Mutating an antibody Fv against a Rhizobium/Agrobacterium peptidase domain

The target is a peptidase S24/S26A/S26B/S26C domain-containing protein from the Rhizobium/Agrobacterium group.

Target sequence: MTNLFPVPSTDKVFSNRFRIHPVEGDHMEPGLSERRDYVLLMPVQTYCCEGIYLFDLVPGGRGTLLRVQNILGGKVLLKSDNPAYSTERIMTRAEFEEVVLAYVVADIKVRDVMVLQQLCQDS

Starting heavy (HC) and light (LC) chains, each numbered sequentially: VH: QVQLQQSGPELVRPGASVKISCKASGYDFNKSYMNWVKQRPGQGLEWIGWILAEFDKIKYNEKFKGKATLTVDKSSSTAFMQLSSLTSEDSAVYFCATIDDDYKFYWGQGTTVTVSS VL: DIVMTQAAFSNPVTLGTSASISCRSSKSLLDYDGNDFLYWYLQRPGQSPQLLIYRASEKASGVPDRFSGSGSGTDFALRISRVEAEDVGVYYCGQLIGTRYTFGTGTKLELK

Here is the predicted structure of the unmutated complex.
């Protein structure tokens, strides 16, 4: 099994395989704020490890960030961090692969949103 | 305003392949699902699949796996569908269609593919 | 896959009277946010499908007020309150709740 959480180096950690994506929706509050925060996404096709993932639960929507945990029987539990939601879903690996878009590698706390948005438009 | 412009009609021989295009404008092409839909003469609508460019994700109706191949060119905001090993059953109008983030569905004008010997 | 069921023909209607077209899904189209992802389209001969109703009851821009959508979960209807000649065509329902889109087989609106 590959190490899904390598020790970070002091060099560049970004590549063309990552995406900077705004937090949309409040499912991961209070840790991730819709109005301010971004996440560093790695597109994935399969379950790789526990963590936060972006899902396409309704195609055409904005995607949903949910926390994913292993549970018995080779299944996964998807839930919100925000206590205002009782969103809990249990999925097989096949069901998870049907709806997963990306794994959240890092939270990004933005100090200057206007500069960040300008850089995204330029690339 | 969302616009989808498809390539023109195709007349092809059985066993050949064809690639039809759908050029998009008026929205963020990379963040929207591009769908393809088949309609044989006098028949209903049959979903072929969609492609989501931002995450390199493709989904096919099982009936069309091996028949249809969906691709995109992000720089020109153009989606493509290739149909392989054509038979008379593939003679149809093919639509591209996209959905916006308010869940409104927009259709191209259709591309007629005619397979004849 | 979610199966969408429609009758092939509506009851024939007289111009200016009402018509109703039914659609049933094999699974609930209601998401956990309370939206029903059921869509209605009209296709006239030689044309692309035209969106009439999105999310079961929301009328698309430019669609006349005589069109309305109703229903929730698995049972849905499109109502045309004053049928006009240009309303003749095939009406399709479609679902977007699944990651794999499906359509009904279409209901042809016929005039007496």
């Amino acid at each position: 099994m590959t190490n899904l959480f390598p020790v970070p180096s002091t060099d560049k950690v970004f590549s063309n395989r990552f995406r900077i994506h705004p937090v949309e929706g409040d499912h991961m509050e209070p840790g991730l704020s819709e109005r301010r925060d971004y996440v560093l996404l790695m597109p994935v096709q399969t379950y790789c490890c526990e963590g936060i993932y972006l899902f396409d639960l309704v195609p055409g929507g904005r995607g949903t960030l949910l926390r994913v945990q292993n549970i018995l029987g080779g299944k996964v539990l998807l839930k919100s961090d925000n206590p205002a939601y009782s969103t809990e879903r249990i999925m097989t690996r096949a069901e998870f692969e049907e709806v997963v878009l990306a794994y959240v590698v890092a939270d990004i706390k933005v100090r200057d949103v206007m500069v960040l948005q300008q850089l995204c438009q330029d690339s | 305003q969302v616009q989808l412009q498809q390539s023109g009609p195709e007349l092809v021989r059985p066993g050949a392949s064809v690639k039809i295009s759908c050029k998009a404008s008026g929205y963020d092409f990379n963040k929207s699902y591009m769908n393809w839909v088949k309609q044989r003469p006098g028949q209903g609508l049959e979903w072929i699949g969609w492609i989501l460019a931002e995450f390199d994700k493709i989904k096919y109706n099982e009936k069309f796996k091996g028949k249809a191949t969906l691709t995109v060119d992000k720089s020109s905001s153009t989606a493509f569908m290739q149909l392989s090993s054509l038979t008379s059953e593939d003679s149809a109008v093919y639509f591209c269609a996209t959905i916006d983030d308010d869940y409104k569905f927009y259709w191209g004008q259709g591309t007629t593919v005619t397979v004849s010997s | 896959d979610i199966v969408m069921t429609q009758a092939a023909f509506s009851n024939p209607v007289t111009l200016g009277t009402s018509a109703s077209i039914s659609c049933r899904s094999s699974k609930s189209l209601l998401d956990y946010d309370g939206n029903d992802f059921l869509y209605w389209y009209l296709q006239r001969p030689g044309q692309s499908p035209q969106l009439l109703i999105y999310r079961a009851s929301e009328k698309a821009s430019g669609v006349p007020d005589r069109f309305s959508g109703s229903g929730s979960g698995t049972d849905f209807a499109l109502r045309i309150s004053r049928v006009e000649a240009e309303d003749v065509g095939v009406y399709y329902c479609g679902q977007l709740i699944g990651t794999r889109y499906t359509f009904g087989t279409g209901t042809k609106l016929e005039l007496k």

All structures and binding effects described here are inferred by computation, not observed in experiments.

Variant 1. What happens with Y to A at HC position 103 and Y to K at LC position 32? Result: no appreciable predicted change, so the starting design remains the baseline. HC Y103 lies against target V58 and G60, and LC Y32 against target H27 and R89. The alanine makes no lasting contact, and the lysine only grazes target H27 and Y85. Neither ring seems essential in this setting.

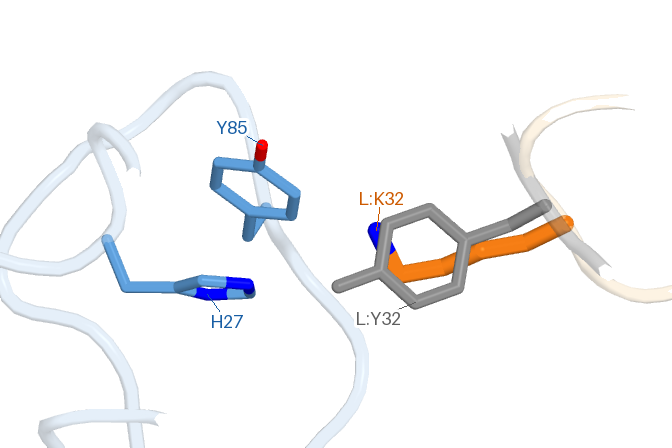
LC Y32K near target H27 and Y85, with the old binder overlaid on the new pose, the old side chain gray, the new one orange and target residues blue. In every panel, a dashed line is a polar contact in that particular model; the description keeps to bonds found in a majority of the models.

Variant 2. How does the Fv respond to Y to K at HC position 33 and D to T at HC position 56? Result: a large predicted gain, and this becomes the baseline. In CDR-H1, Y33 hydrogen-bonds to target D56, whereas K33 forms a salt bridge with it and lies along target G60 and G61. Lysine plausibly suits this loop by pairing a positive tip with a slender chain that fits against glycines. HC T56 has no stable contact, though removing an acid may also help. The two effects cannot be separated.

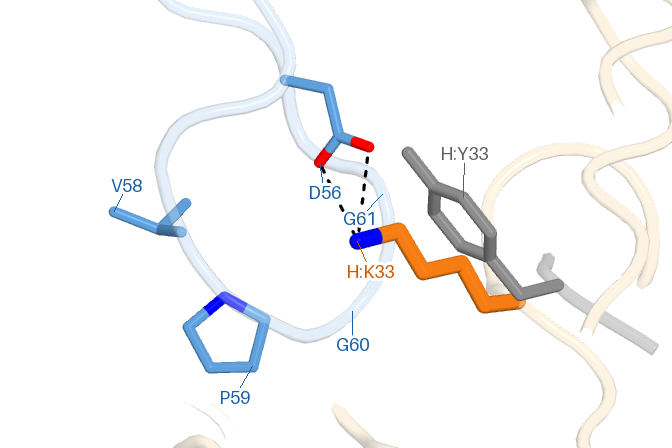
HC Y33K beside target D56 and V58 to G61.

Variant 3. What about F to S at HC position 55 with Y to E at LC position 32? Result: a predicted loss, leaving variant 2 as the baseline. HC F55, in CDR-H2, rests on a hydrophobic patch of target L41, P43, L54 and L101, which the small, polar serine leaves uncovered. LC E32 trades contact with target T87 for a salt bridge to R89. That exposed charge pair probably cannot repay the lost burial.

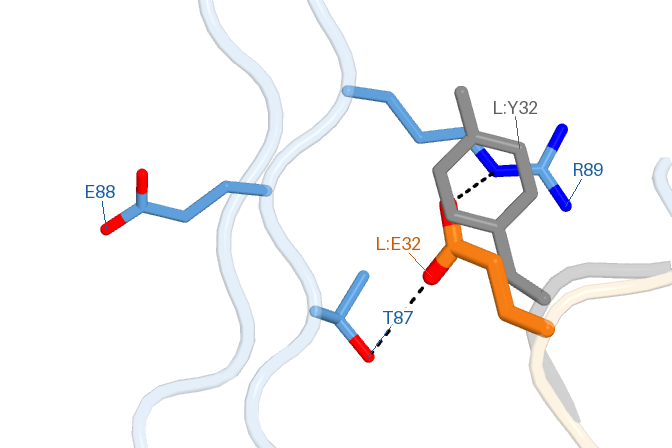
LC Y32E with target T87, E88 and R89.

Variant 4. What follows from K to S at HC position 33 and T to K at LC position 99? Result: the pair brings a predicted loss and is dropped. HC S33 still touches target G60 but cannot bridge to D56. LC K99, in CDR-L3, takes over that salt bridge where threonine only makes contact. Meanwhile, HC K59 loses its hydrogen bond to the backbone of target E98, and LC R100 its salt bridge to the same residue. Where the positive charge comes from appears to matter.

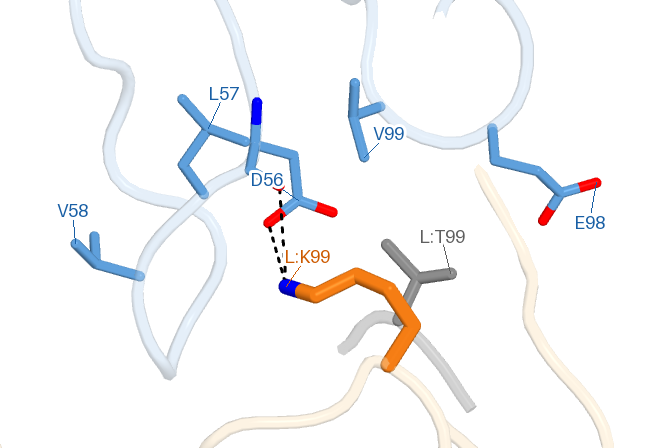
LC T99K among target D56, L57, V58, E98 and V99.

Variant 5. How do L to V at HC position 52 and T to D at LC position 99 fare? Result: a large predicted loss, so the baseline stays. The shorter HC V52 no longer reaches target G61, and LC D99 gives up the threonine's contact with target D56. The same two links to target E98 disappear. An aspartate near these target acids is likely repelled, although the valine may share the cost.

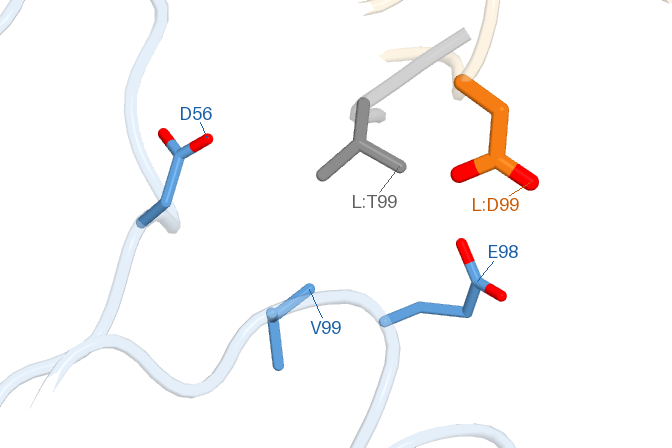
LC T99D near target D56, E98 and V99.

Variant 6. What is the effect of Y to V at HC position 103 and D to Y at LC position 33? Result: a predicted loss, and neither is kept. LC D33 only brushes the target, while Y33 hydrogen-bonds to target H27 and also meets V58 and Y85. HC V103 keeps target P59 but lets go of V58, and HC L52, HC I99 and LC L96 each lose a contact with the target's P59 to G61 stretch. The new ring may shift the Fv's seating on that loop.

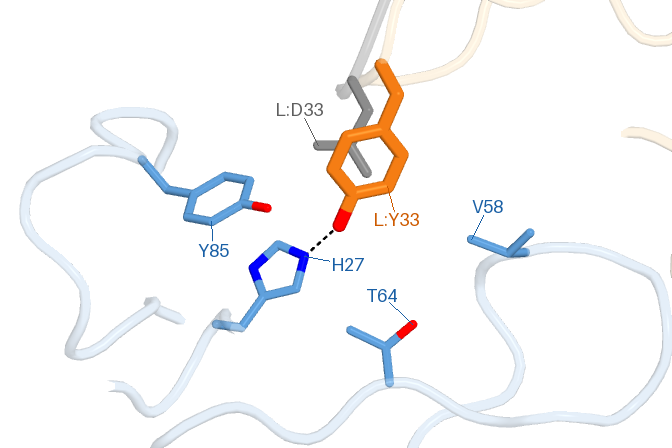
LC D33Y with target H27, V58, T64 and Y85.

Variant 7. What comes of E to R at HC position 54 and F to Y at HC position 55? Result: a predicted gain, making this the baseline. HC R54 hydrogen-bonds to target H21, as the glutamate does, and adds a salt bridge to target E24. HC Y55 gives up target L41 and P43 but stays on L54 and L101 and adds a hydrogen bond to H21. A positive charge and a polar-tipped ring seem to match this mix of acidic, polar and oily surface.

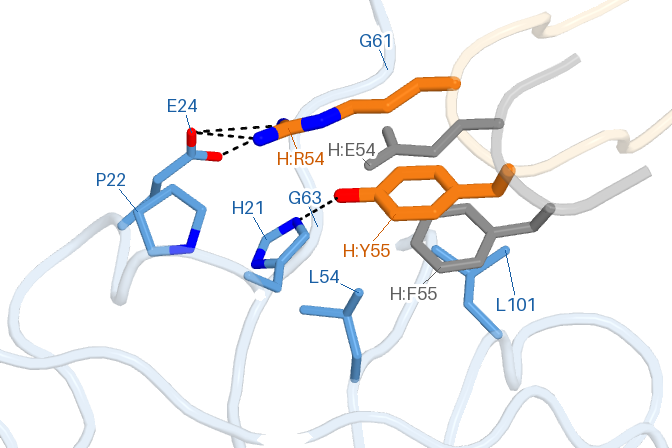
HC E54R and F55Y with target H21, E24, L54 and L101.

Variant 8. What do F to E at HC position 105 and L to I at LC position 96 do? Result: the predicted loss is large, and variant 7 remains the baseline. Neither residue at HC 105 holds a target contact, and both at LC 96 touch target P59, so direct contacts explain little. Nearby, HC I99 loses target G60 and HC Y103 loses V58, suggesting that F105 may support the shape of CDR-H3.

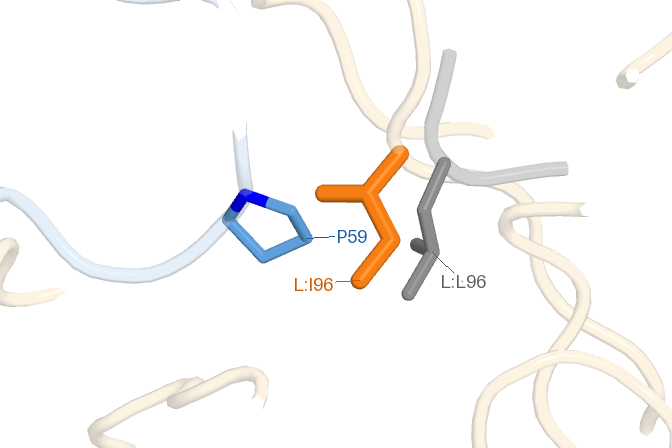
LC L96I beside target P59.

Variant 9. How does I to Q at HC position 99 combine with D to H at LC position 33? Result: a large predicted loss, so both are discarded. HC I99 presses against target P59 and G60, which the polar glutamine only skims. LC H33 loses even the aspartate's faint contacts, and HC K33 drops its backbone hydrogen bond to target G60. The target's proline probably prefers a nonpolar neighbor.

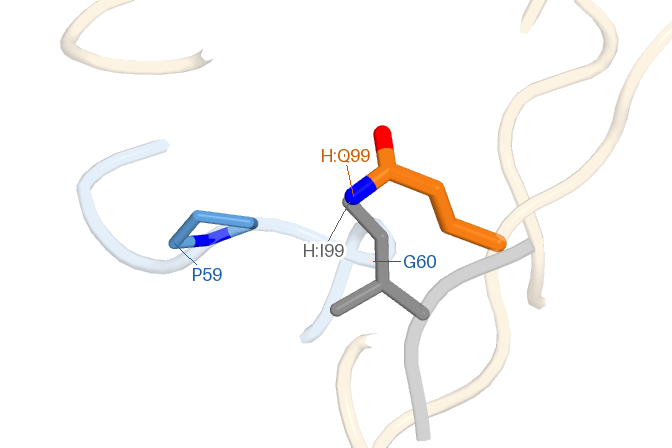
HC I99Q near target P59 and G60.

Variant 10. What happens with K to D at HC position 31 and F to Y at LC position 37? Result: a predicted loss, and the baseline holds. HC D31 reaches target R62, which the lysine scarcely meets, and LC Y37 adds target V58 to the phenylalanine's contact with P59. However, HC K33 loses its hydrogen bond to target G60, and HC R54 its bond to H21. These may matter more than the added contacts.

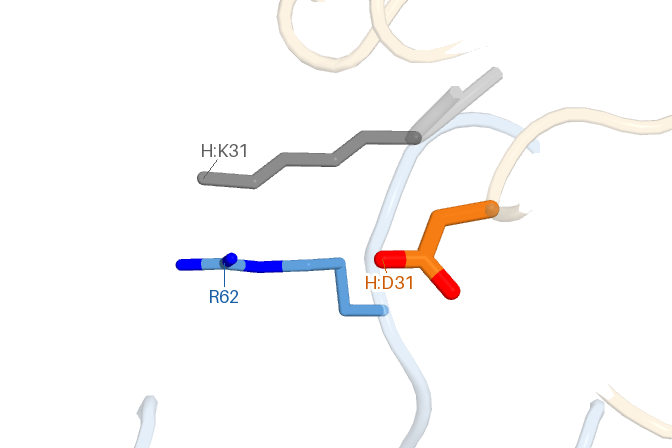
HC K31D beside target R62.

Variant 11. What if Y to F at HC position 55 accompanies F to Y at LC position 37? Result: this gives a predicted loss and is not carried forward. HC F55 regains target L41 but, lacking a hydroxyl, forfeits the hydrogen bond to H21. LC Y37 touches only target P59, as before, and HC K33 again loses its bond to G60. Either mutation could be responsible.

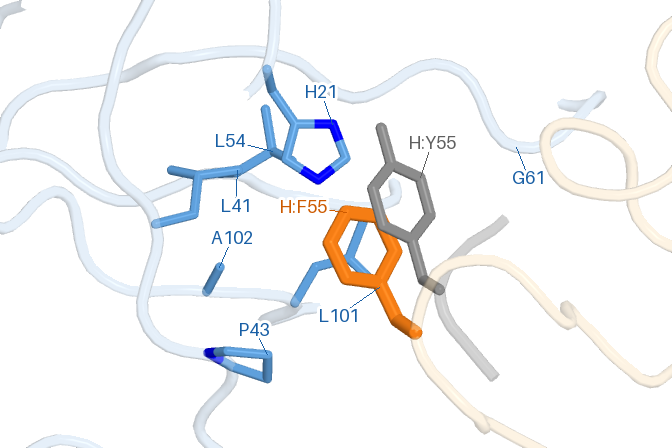
HC Y55F with target H21, L41, L54 and L101.

Variant 12. How does R to Y at HC position 54 behave alongside F to Y at LC position 37? Result: a predicted loss, with the baseline retained. HC Y54 lies against target R19 and H21 but cannot form the salt bridge to E24. LC Y37 touches target V58 and P59. The missing charge pair is a plausible cause, but every variant carrying LC Y37 shows a predicted loss, so that mutation is suspect too.

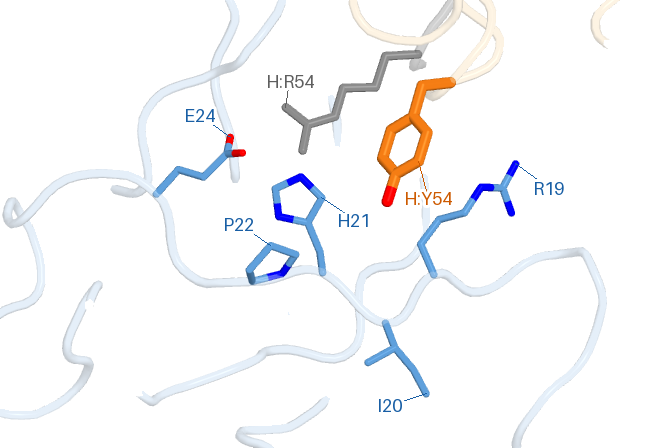
HC R54Y with target R19 to P22 and E24.

Variant 13. What follows from K to R at HC position 33 and Y to R at HC position 103? Result: a large predicted loss, so neither stays. HC R33 preserves the salt bridge to target D56 but loses G60 and G61, while HC R103 keeps target V58 and loses P59. Charge alone seems insufficient at position 33. Because alanine is tolerated at 103 in variant 1, any harm there may come from adding charge more than from losing the ring.

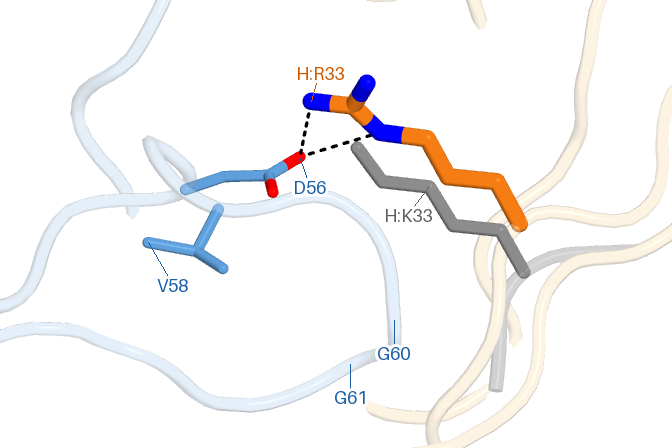
HC K33R with target D56, V58, G60 and G61.

Variant 14. What about I to L at HC position 99 with Y to R at LC position 101? Result: essentially no predicted change, and the baseline stands. HC L99 covers target P59 and G60 as isoleucine does, consistent with a preference for an aliphatic side chain. LC R101 turns the tyrosine's glancing contact into a hydrogen bond to the backbone of target P59, without evident benefit.

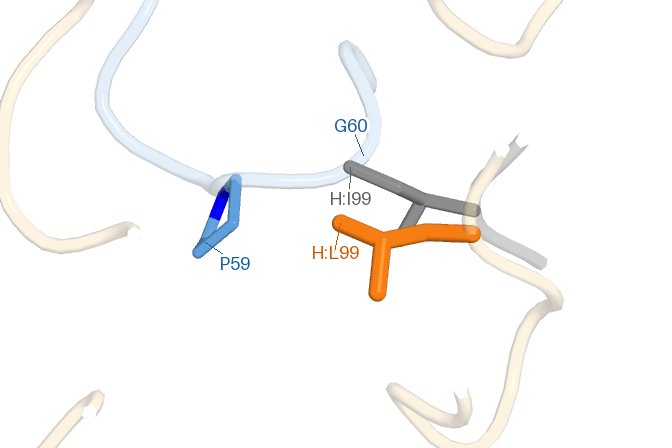
HC I99L beside target P59 and G60.

The best design is variant 7, a large predicted gain over the start. It carries HC Y33K, E54R, F55Y and D56T, with the LC unchanged.

Final sequence: VH: QVQLQQSGPELVRPGASVKISCKASGYDFNKSKMNWVKQRPGQGLEWIGWILARYTKIKYNEKFKGKATLTVDKSSSTAFMQLSSLTSEDSAVYFCATIDDDYKFYWGQGTTVTVSS VL: DIVMTQAAFSNPVTLGTSASISCRSSKSLLDYDGNDFLYWYLQRPGQSPQLLIYRASEKASGVPDRFSGSGSGTDFALRISRVEAEDVGVYYCGQLIGTRYTFGTGTKLELK

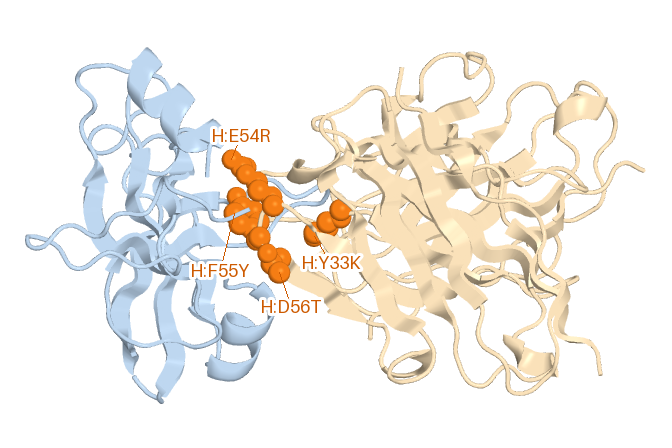
The whole final complex, with the target pale blue, the binder pale orange and the side chains that differ from the start as orange spheres.

What does this target want? Since every variant pairs two mutations, single-position preferences are inferences. The predictions favor a close fit around the target's D56 to G61 loop, with lysine at HC 33 pairing with D56 and isoleucine or leucine at HC 99 covering P59 and G60. HC L52, LC F37 and LC L96 complete that fit. They also favor positive charges facing target acids, HC R54 at E24 and HC K59 and LC R100 at E98, and an aromatic ring at HC 55, probably tyrosine, over target L54 and L101.

They disfavor designs with small polar residues at HC 33 or 55, glutamine at HC 99, either charge at LC 99, glutamate at HC 105, tyrosine at LC 37, or arginines at HC 33 and 103 together. New contacts at the edge tend not to pay when the hold on the central loop loosens.